The target is arsenate reductase from Loigolactobacillus.

Target sequence: MMIQMYFHTSDPAKNKMARWFQQHQISLQSRNILRQPLTRPEIKHLFLMTANGSDDLLAKRSKATQALALDLEKLSFNQLVALIQKHPQILKNPIVFDDRSLLTGFNLEKVGVFIPQKQRKKERRSLFDQLYSAELI

Starting nanobody, numbered sequentially along its chain: QVQLQESGGGLVQAGGSLRLSCAASGTTSRIVSSGWYRQAPGKEREFVATISRSGSTAYADSVKGRFTISRDNAKNTVYLQMNSLKPEDTAVYYCAVIVITDDYYEYWGQGTQVTVSS

Folding the sequences together gives this model.
């Protein structure tokens, strides 16, 4: 599966994410979800990929979310999906995922999961070599 | 189905006060959020204030400390108390509510004019 990025705002986190994938030469399919709205199945798929549901996906303290003044915790799942479809700006930004992993917001410690497995093994081995060499000295 | 009736708009001098009312009728038990928005001539409609079912509120920065949203559940009515009014507050004020069932619905009033003279 090609790696997808959903965004609703060209903020620093979105820009850092796009730049990181470009610098690692990893193909990224970007979608502005204000211009190309998410379908309900697409929103439900994001929830299937999360460990903690709305805590992983929603920007609960953002101005956009707070302005709705909704008791998000009292919504059913289908109500929440309908809300996100109408107001995608309540989602964290950006959201990057493939078949295995989902990351919200730019996080340098976590974004490495999208490096192809072959390249990831090389980087991990290099770290071990550095640590091992330091201990022997 | 929700119907909204706004009232309380009018002409007021700068520094004055107005109280807007929004009476809701119909299937009001499903309302999850109520709010006030405004649109000045030649501008996009902008958020003013909202109140959740549990009573949590949010305000636009331009009105914080001057405007207060409140709700009377027995009357199914939402109020906007507007104090220290400025000419910049001149706009048509709209009441809106959010209903979420299997789908997302917004219901809007027809608006009430607020004019603040200098």
């Amino acid at each position: 599966m090609m790696i997808q990025m959903y965004f609703h705002t060209s903020d620093p986190a979105k820009n850092k994410m796009a730049r990181w994938f470009q610098q690692h030469q990893i193909s990224l399919q970007s979608r502005n979800i204000l211009r190309q709205p998410l379908t309900r199945p697409e929103i439900k798929h994001l929830f299937l990929m999360t460990a903690n549901g709305s805590d992983d996906l929603l920007a609960k303290r953002s101005k956009a979310t707070q302005a709705l003044a909704l008791d998000l915790e009292k919504l059913s799942f289908n109500q929440l999906v309908a809300l996100i479809q109408k107001h995608p700006q309540i989602l964290k930004n950006p959201i990057v995922f493939d078949d295995r992993s989902l990351l919200t917001g730019f996080n340098l410690e976590k974004v490495g999961v999208f490096i192809p497995q072959k390249q990831r093994k090389k980087e991990r081995r290099s770290l071990f070599d550095q640590l091992y060499s330091a201990e022997l000295i | 189905q929700v119907q909204l009736q706004e009232s309380g708009g009018g002409l007021v001098q700068a520094g004055g006060s107005l109280r807007l009312s929004c009476a809701a009728s119909g299937t009001t038990s499903r309302i999850v959020s109520s709010g006030w928005y405004r649109q000045a001539p030649g501008k996009e409609r902008e958020f003013v204030a909202t109140i959740s079912r549990s009573g949590s509120t949010a305000y636009a920065d331009s009105v914080k400390g001057r405007f207060t949203i409140s709700r009377d559940n027995a009357k199914n009515t939402v109020y906007l108390q507007m104090n220290s009014l400025k000419p910049e507050d001149t706009a048509v004020y709209y009441c809106a509510v959010i209903v979420i069932t299997d789908d997302y619905y917004e219901y809007w009033g027809q608006g009430t004019q607020v004019t603040v003279s200098s």

All structures and binding outcomes here are computational predictions, and none has been measured.

## Step 1: S52F/R53N

Problem: What does the CDR2 double swap S52F/R53N do to affinity for the target?

Solution: It sharply reduces predicted affinity. The binder's S52 sits against target A69 and L70 and hydrogen bonds to D71, which binder R53 only grazes. The variant has no reliable modelled placement. Phenylalanine may be too bulky for the serine's spot, but this step cannot separate the swaps. The starting design remains the reference, the best design so far.

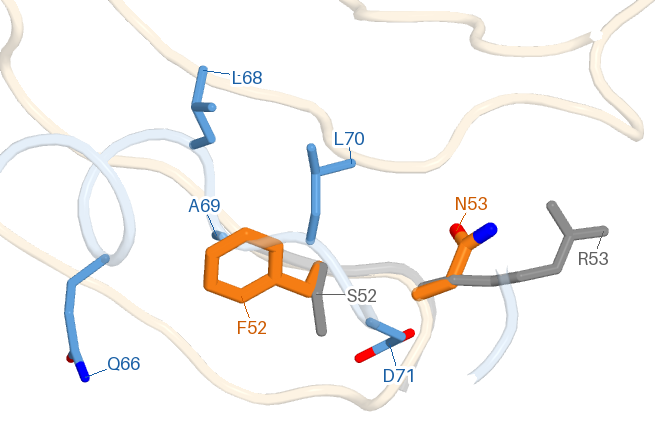
S52F/R53N laid onto the earlier pose near target A69, L70 and D71, with old side chains gray, new ones orange and target residues blue. Throughout, dashed lines are the polar contacts of just the one model drawn; the text counts only contacts that most of the models share.

## Step 2: S52Y

Problem: Does S52Y alone make this nanobody a better binder?

Solution: No, it is predicted to be a far worse one. Again no dependable pose emerges, even with binder R53 intact. Tyrosine keeps a hydroxyl but carries it on a large ring, which probably prevents it from reproducing serine's bond to target D71. The reference is unchanged.

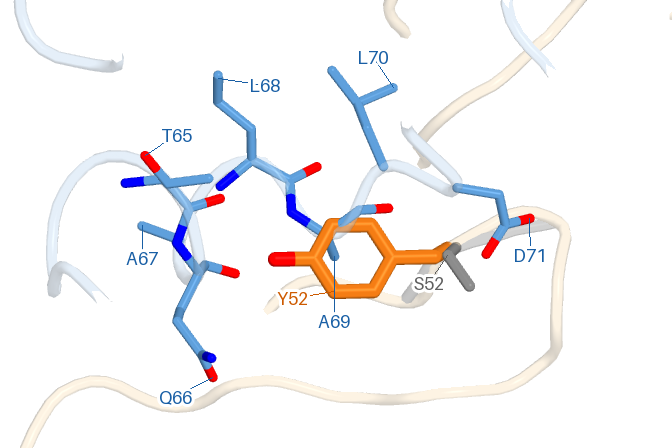
S52Y laid onto the earlier pose beside target residues T65 through D71.

## Step 3: D103S

Problem: If D103S is made in CDR3, does binding suffer?

Solution: No, predicted binding holds steady. The binder's D103 forms a salt bridge with target R40, whereas serine only brushes R40 and A82. The charge pair seems to contribute little, perhaps because water competes for both partners. The reference keeps D103.

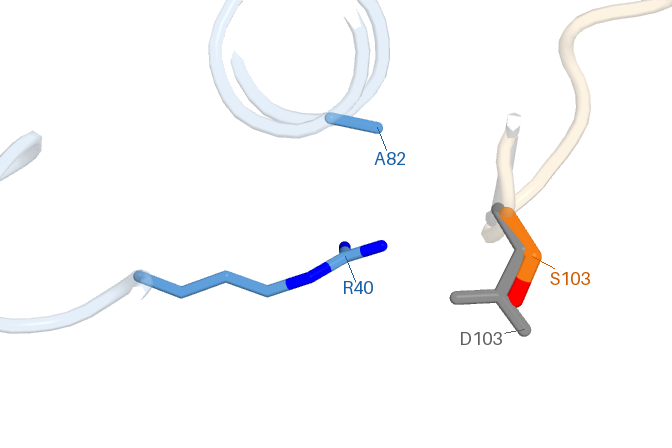
D103S with target R40 and A82.

## Step 4: S52P

Problem: Is the S52P variant going to bind the target worse?

Solution: Yes, far worse in the prediction, with no trustworthy placement on the target. Proline is compact, so bulk alone is an unlikely explanation. It lacks the hydroxyl that bonds to target D71 and restricts the CDR2 backbone, and either could matter. S52 stays in the reference.

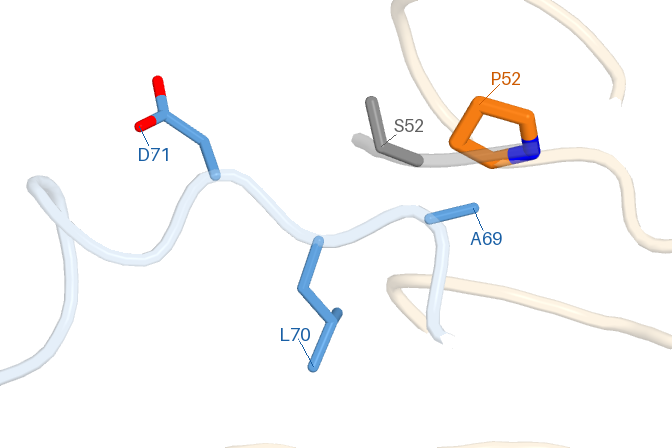
S52P beside target A69, L70 and D71.

## Step 5: S56N/A58F

Problem: Is binding lost with S56N/A58F in CDR2?

Solution: No, predicted binding improves. The binder's A58 hardly reaches target Q66 and A67, while F58 lays its ring against K63, Q66 and A67 on a target helix. Binder position 56 stays peripheral, grazing target A69 before and A69 and D71 after. Target L70 also gains packing from binder I100 and loses it from S52.

The ring's broader coverage is a plausible cause, although neither swap is tested alone here. Both go into the new reference.

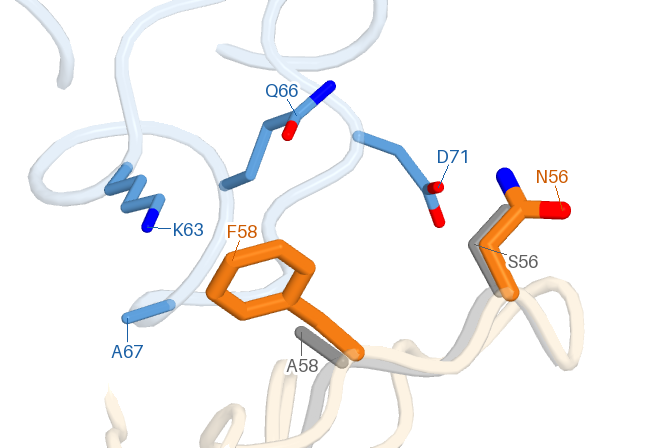
S56N/A58F with target K63, Q66, A67 and D71.

## Step 6: R53H/N56R

Problem: How does R53H/N56R in CDR2 affect affinity?

Solution: It leaves predicted affinity about where it is. Unlike the binder's N56, R56 forms a salt bridge with target D71 and a hydrogen bond to the L70 backbone. Binder H53 skims target D71, as R53 does, and also K74. The new bonds bring no net benefit, possibly because immobilizing arginine has a cost or because the swaps offset each other. Neither is kept.

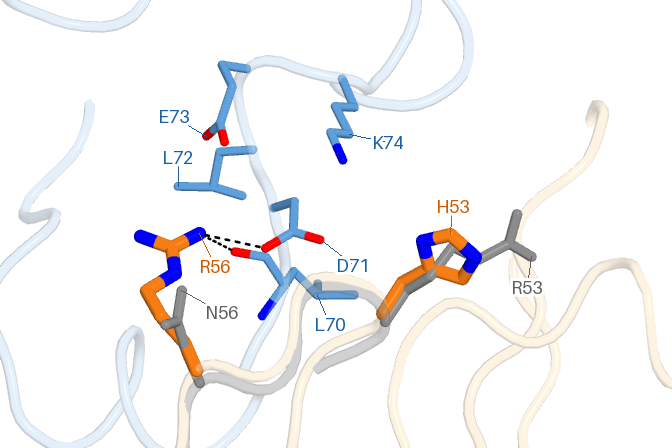
R53H/N56R near target L70, D71 and K74.

## Step 7: Y104H

Problem: Does Y104H in CDR3 make a better binder?

Solution: No, a much worse one by prediction. The binder's Y104 rests against target L83, K86 and H87 and hydrogen bonds to H87. The shorter histidine retains L83 and K86 but loses H87, suggesting that tyrosine's reach and hydroxyl matter.

Elsewhere, the backbone of binder T101 gains a hydrogen bond to target Q79, but binder S33 loses its bond to target A69, and binder S52 and the S54 backbone lose theirs to target D71. The reference retains Y104.

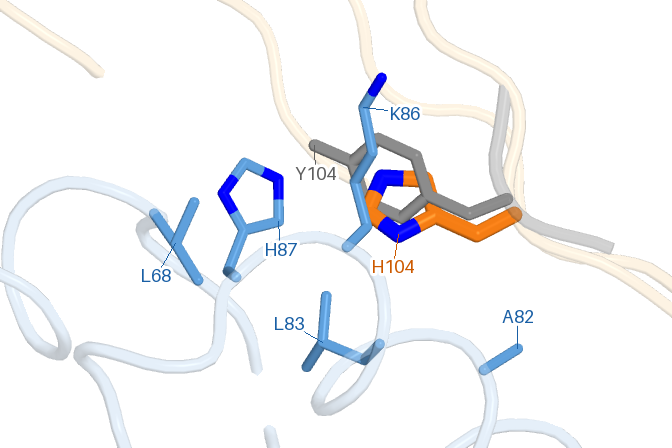
Y104H with target L83, K86 and H87.

## Step 8: F58N

Problem: If CDR2 takes the swap F58N, does binding suffer?

Solution: Yes, predicted binding suffers badly. Asparagine touches target Q66 and hydrogen bonds to its backbone, but gives up the ring's packing against K63 and A67. Binder T50 also stops packing against target A67. A new hydrogen bond apparently cannot replace a broad nonpolar surface here, and F58 stays.

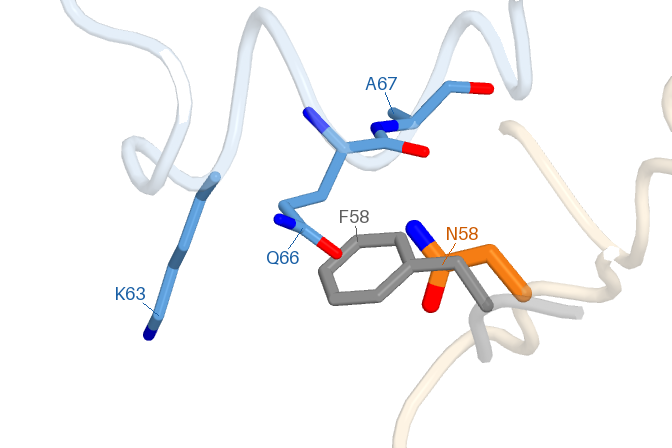
F58N beside target K63, Q66 and A67.

## Step 9: I51F

Problem: Is the CDR2 variant I51F going to bind less well?

Solution: Yes, it is expected to bind worse. Either side chain makes only glancing contact with target A69, so the effect looks indirect. Binder S33 loses its hydrogen bond to target A69 and its packing against L70, and binder S52 loses its bond to target D71. New contacts from binder I98, T101 and E106 to target L70, Q79 and K86, respectively, do not appear to compensate. The larger ring may shift the binding loops. The reference keeps I51.

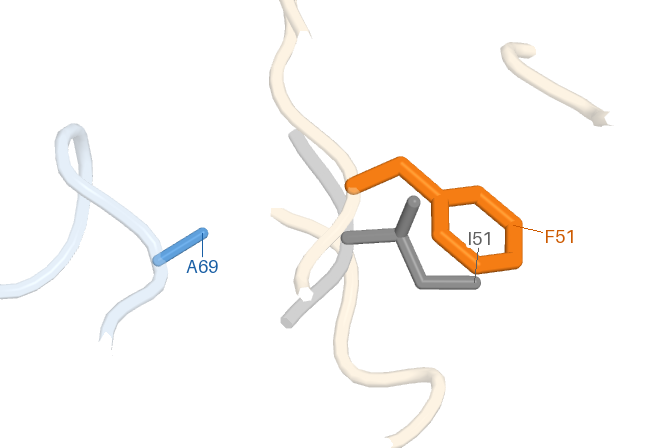
I51F near target A69.

## Step 10: V32I

Problem: Is binding lost with V32I in CDR1?

Solution: No, it is preserved in the prediction. Isoleucine lies against target L70 just as valine does, while binder I100 loses its packing there. The extra carbon seems only to redistribute contact, and the reference does not change.

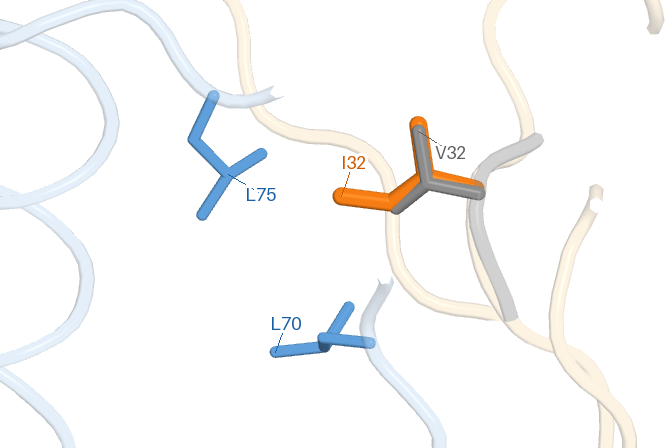
V32I with target L70 and L75.

## Step 11: T50A

Problem: What does T50A in CDR2 do to affinity?

Solution: It raises predicted affinity. The binder's T50 presses against target A67 and hydrogen bonds to its backbone, whereas alanine only brushes A67 and A69. Meanwhile, binder F58 trades target K63 and A67 for A69, and binder I98 gains packing against target L68. The smaller residue may let its neighbors settle into a fit worth more than the lost bond. This variant becomes the reference.

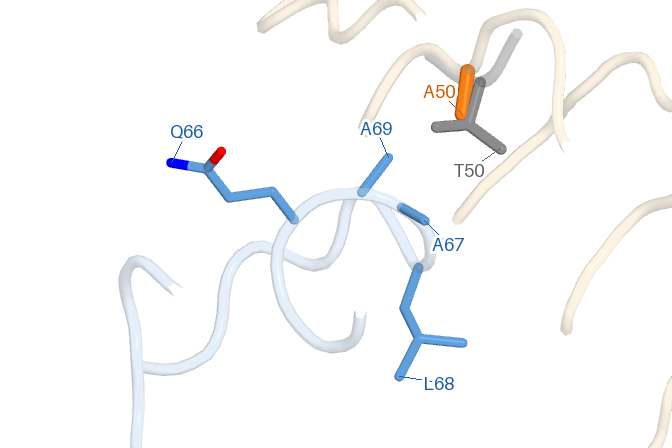
T50A beside target Q66, A67, L68 and A69.

## Step 12: S52I

Problem: Does S52I make the updated reference a better binder?

Solution: No, it is predicted to be far worse, and no convincing bound arrangement is found. In the reference, S52 contacts target A69 and hydrogen bonds to D71, a bond that isoleucine's branched, nonpolar side chain cannot make. Together with the aromatic and proline variants, this suggests that the position needs both small size and a well-placed hydroxyl. The swap is dropped.

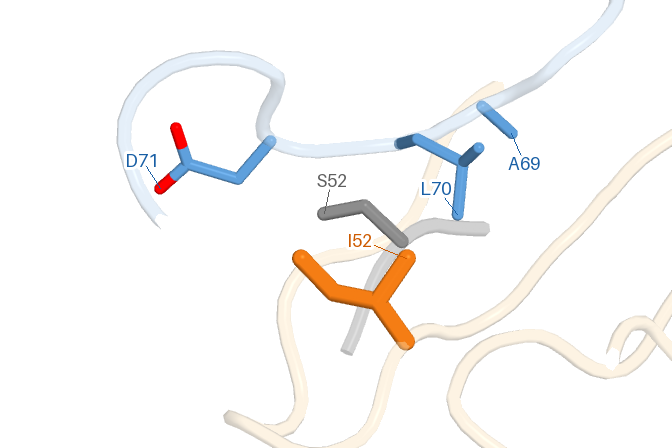
S52I with target A69, L70 and D71.

## Step 13: I100V

Problem: If I100V is made in CDR3, does binding suffer?

Solution: Yes, modelled binding weakens. The binder's I100 spans target L70, L75 and Q79, and its backbone hydrogen bonds to Q79. Valine preserves the interactions with Q79 but loses the packing against the leucines. Isoleucine's extra carbon probably supplies the reach this hydrophobic patch needs, and the reference keeps it.

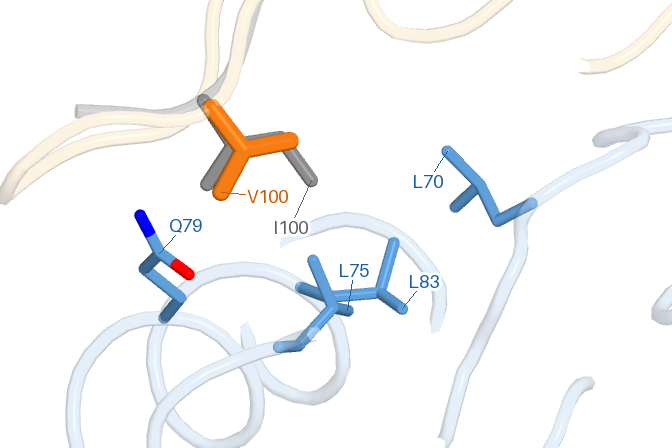
I100V among target L70, L75, Q79 and L83.

## Step 14: V32E

Problem: Is the CDR1 variant V32E going to bind worse?

Solution: No, it is predicted to bind better. Valine's packing against target L70 gives way to light glutamate contacts with A69, L70, L75 and Q79. No new hydrogen bond or salt bridge appears, so the contacts do not explain the gain. V32E joins the reference.

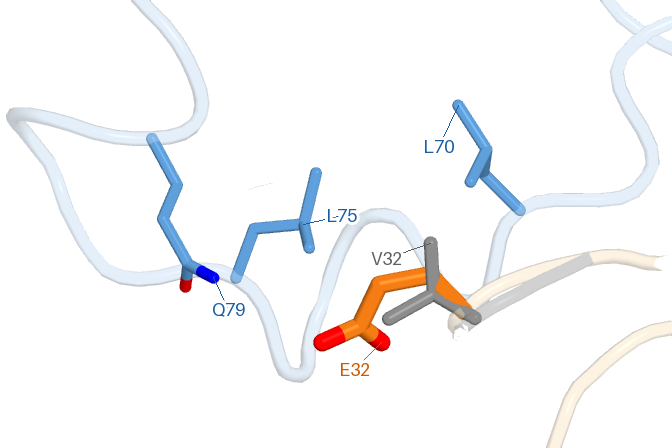
V32E near target L70, L75 and Q79.

## Step 15: E32Y

Problem: Is binding lost with E32Y at that same position?

Solution: Yes, predicted binding declines. Where glutamate touches only lightly, tyrosine rests against target L75 and hydrogen bonds to Q79. Binder I98 gains packing against target L70, but binder I100 loses it against target L83. The ring may disturb the seating of CDR3, though the contacts alone do not settle this. The reference keeps E32.

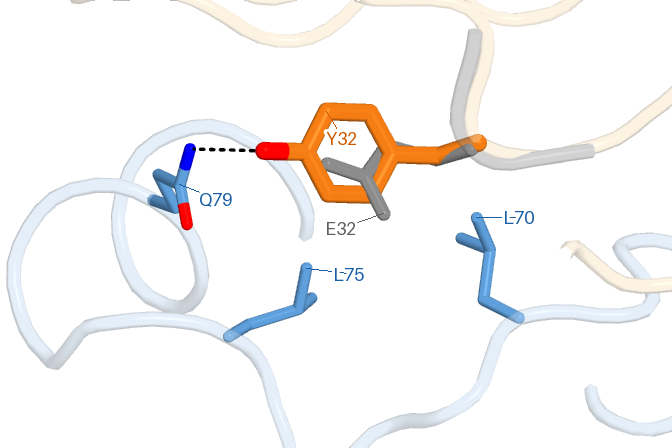
E32Y with target L70, L75 and Q79.

## What the target wants

The best design carries V32E/T50A/S56N/A58F. It is predicted to bind far better than the starting nanobody, and its interface is modelled with confidence.

Final sequence: QVQLQESGGGLVQAGGSLRLSCAASGTTSRIESSGWYRQAPGKEREFVAAISRSGNTFYADSVKGRFTISRDNAKNTVYLQMNSLKPEDTAVYYCAVIVITDDYYEYWGQGTQVTVSS

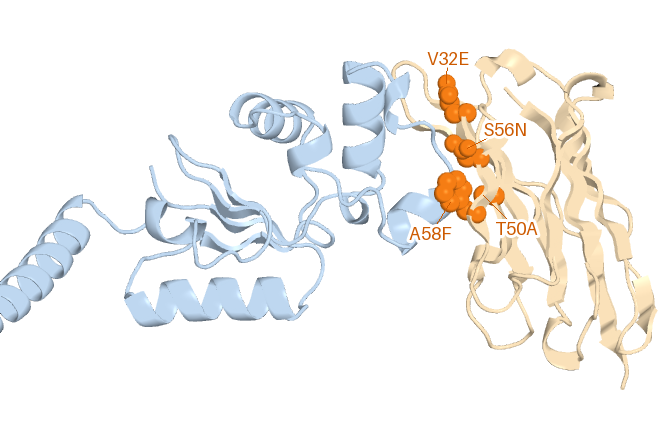
The whole final complex, with the target pale blue, the binder pale orange and side chains that differ from the start as orange spheres.

The predictions favor a binder that holds the target's L68 to D71 stretch with small polar residues. Binder S33 bonds to the backbone there, and S52 and S54 bond to target D71. Larger side chains cover the surfaces on either side: binder F58 against target Q66 and A69, binder I100 across target L70, L75, Q79 and L83, and binder Y104 along target L83, K86 and H87.

Around these anchors, the predictions prefer a small alanine at binder position 50, isoleucine over phenylalanine at 51 and, for unclear reasons, glutamate at 32. Salt bridges from binder positions 56 and 103 show no clear benefit. The swaps to avoid put a bulky residue or proline at 52, replace the ring at 58 with a small polar group, or shorten the side chain at 100 or 104.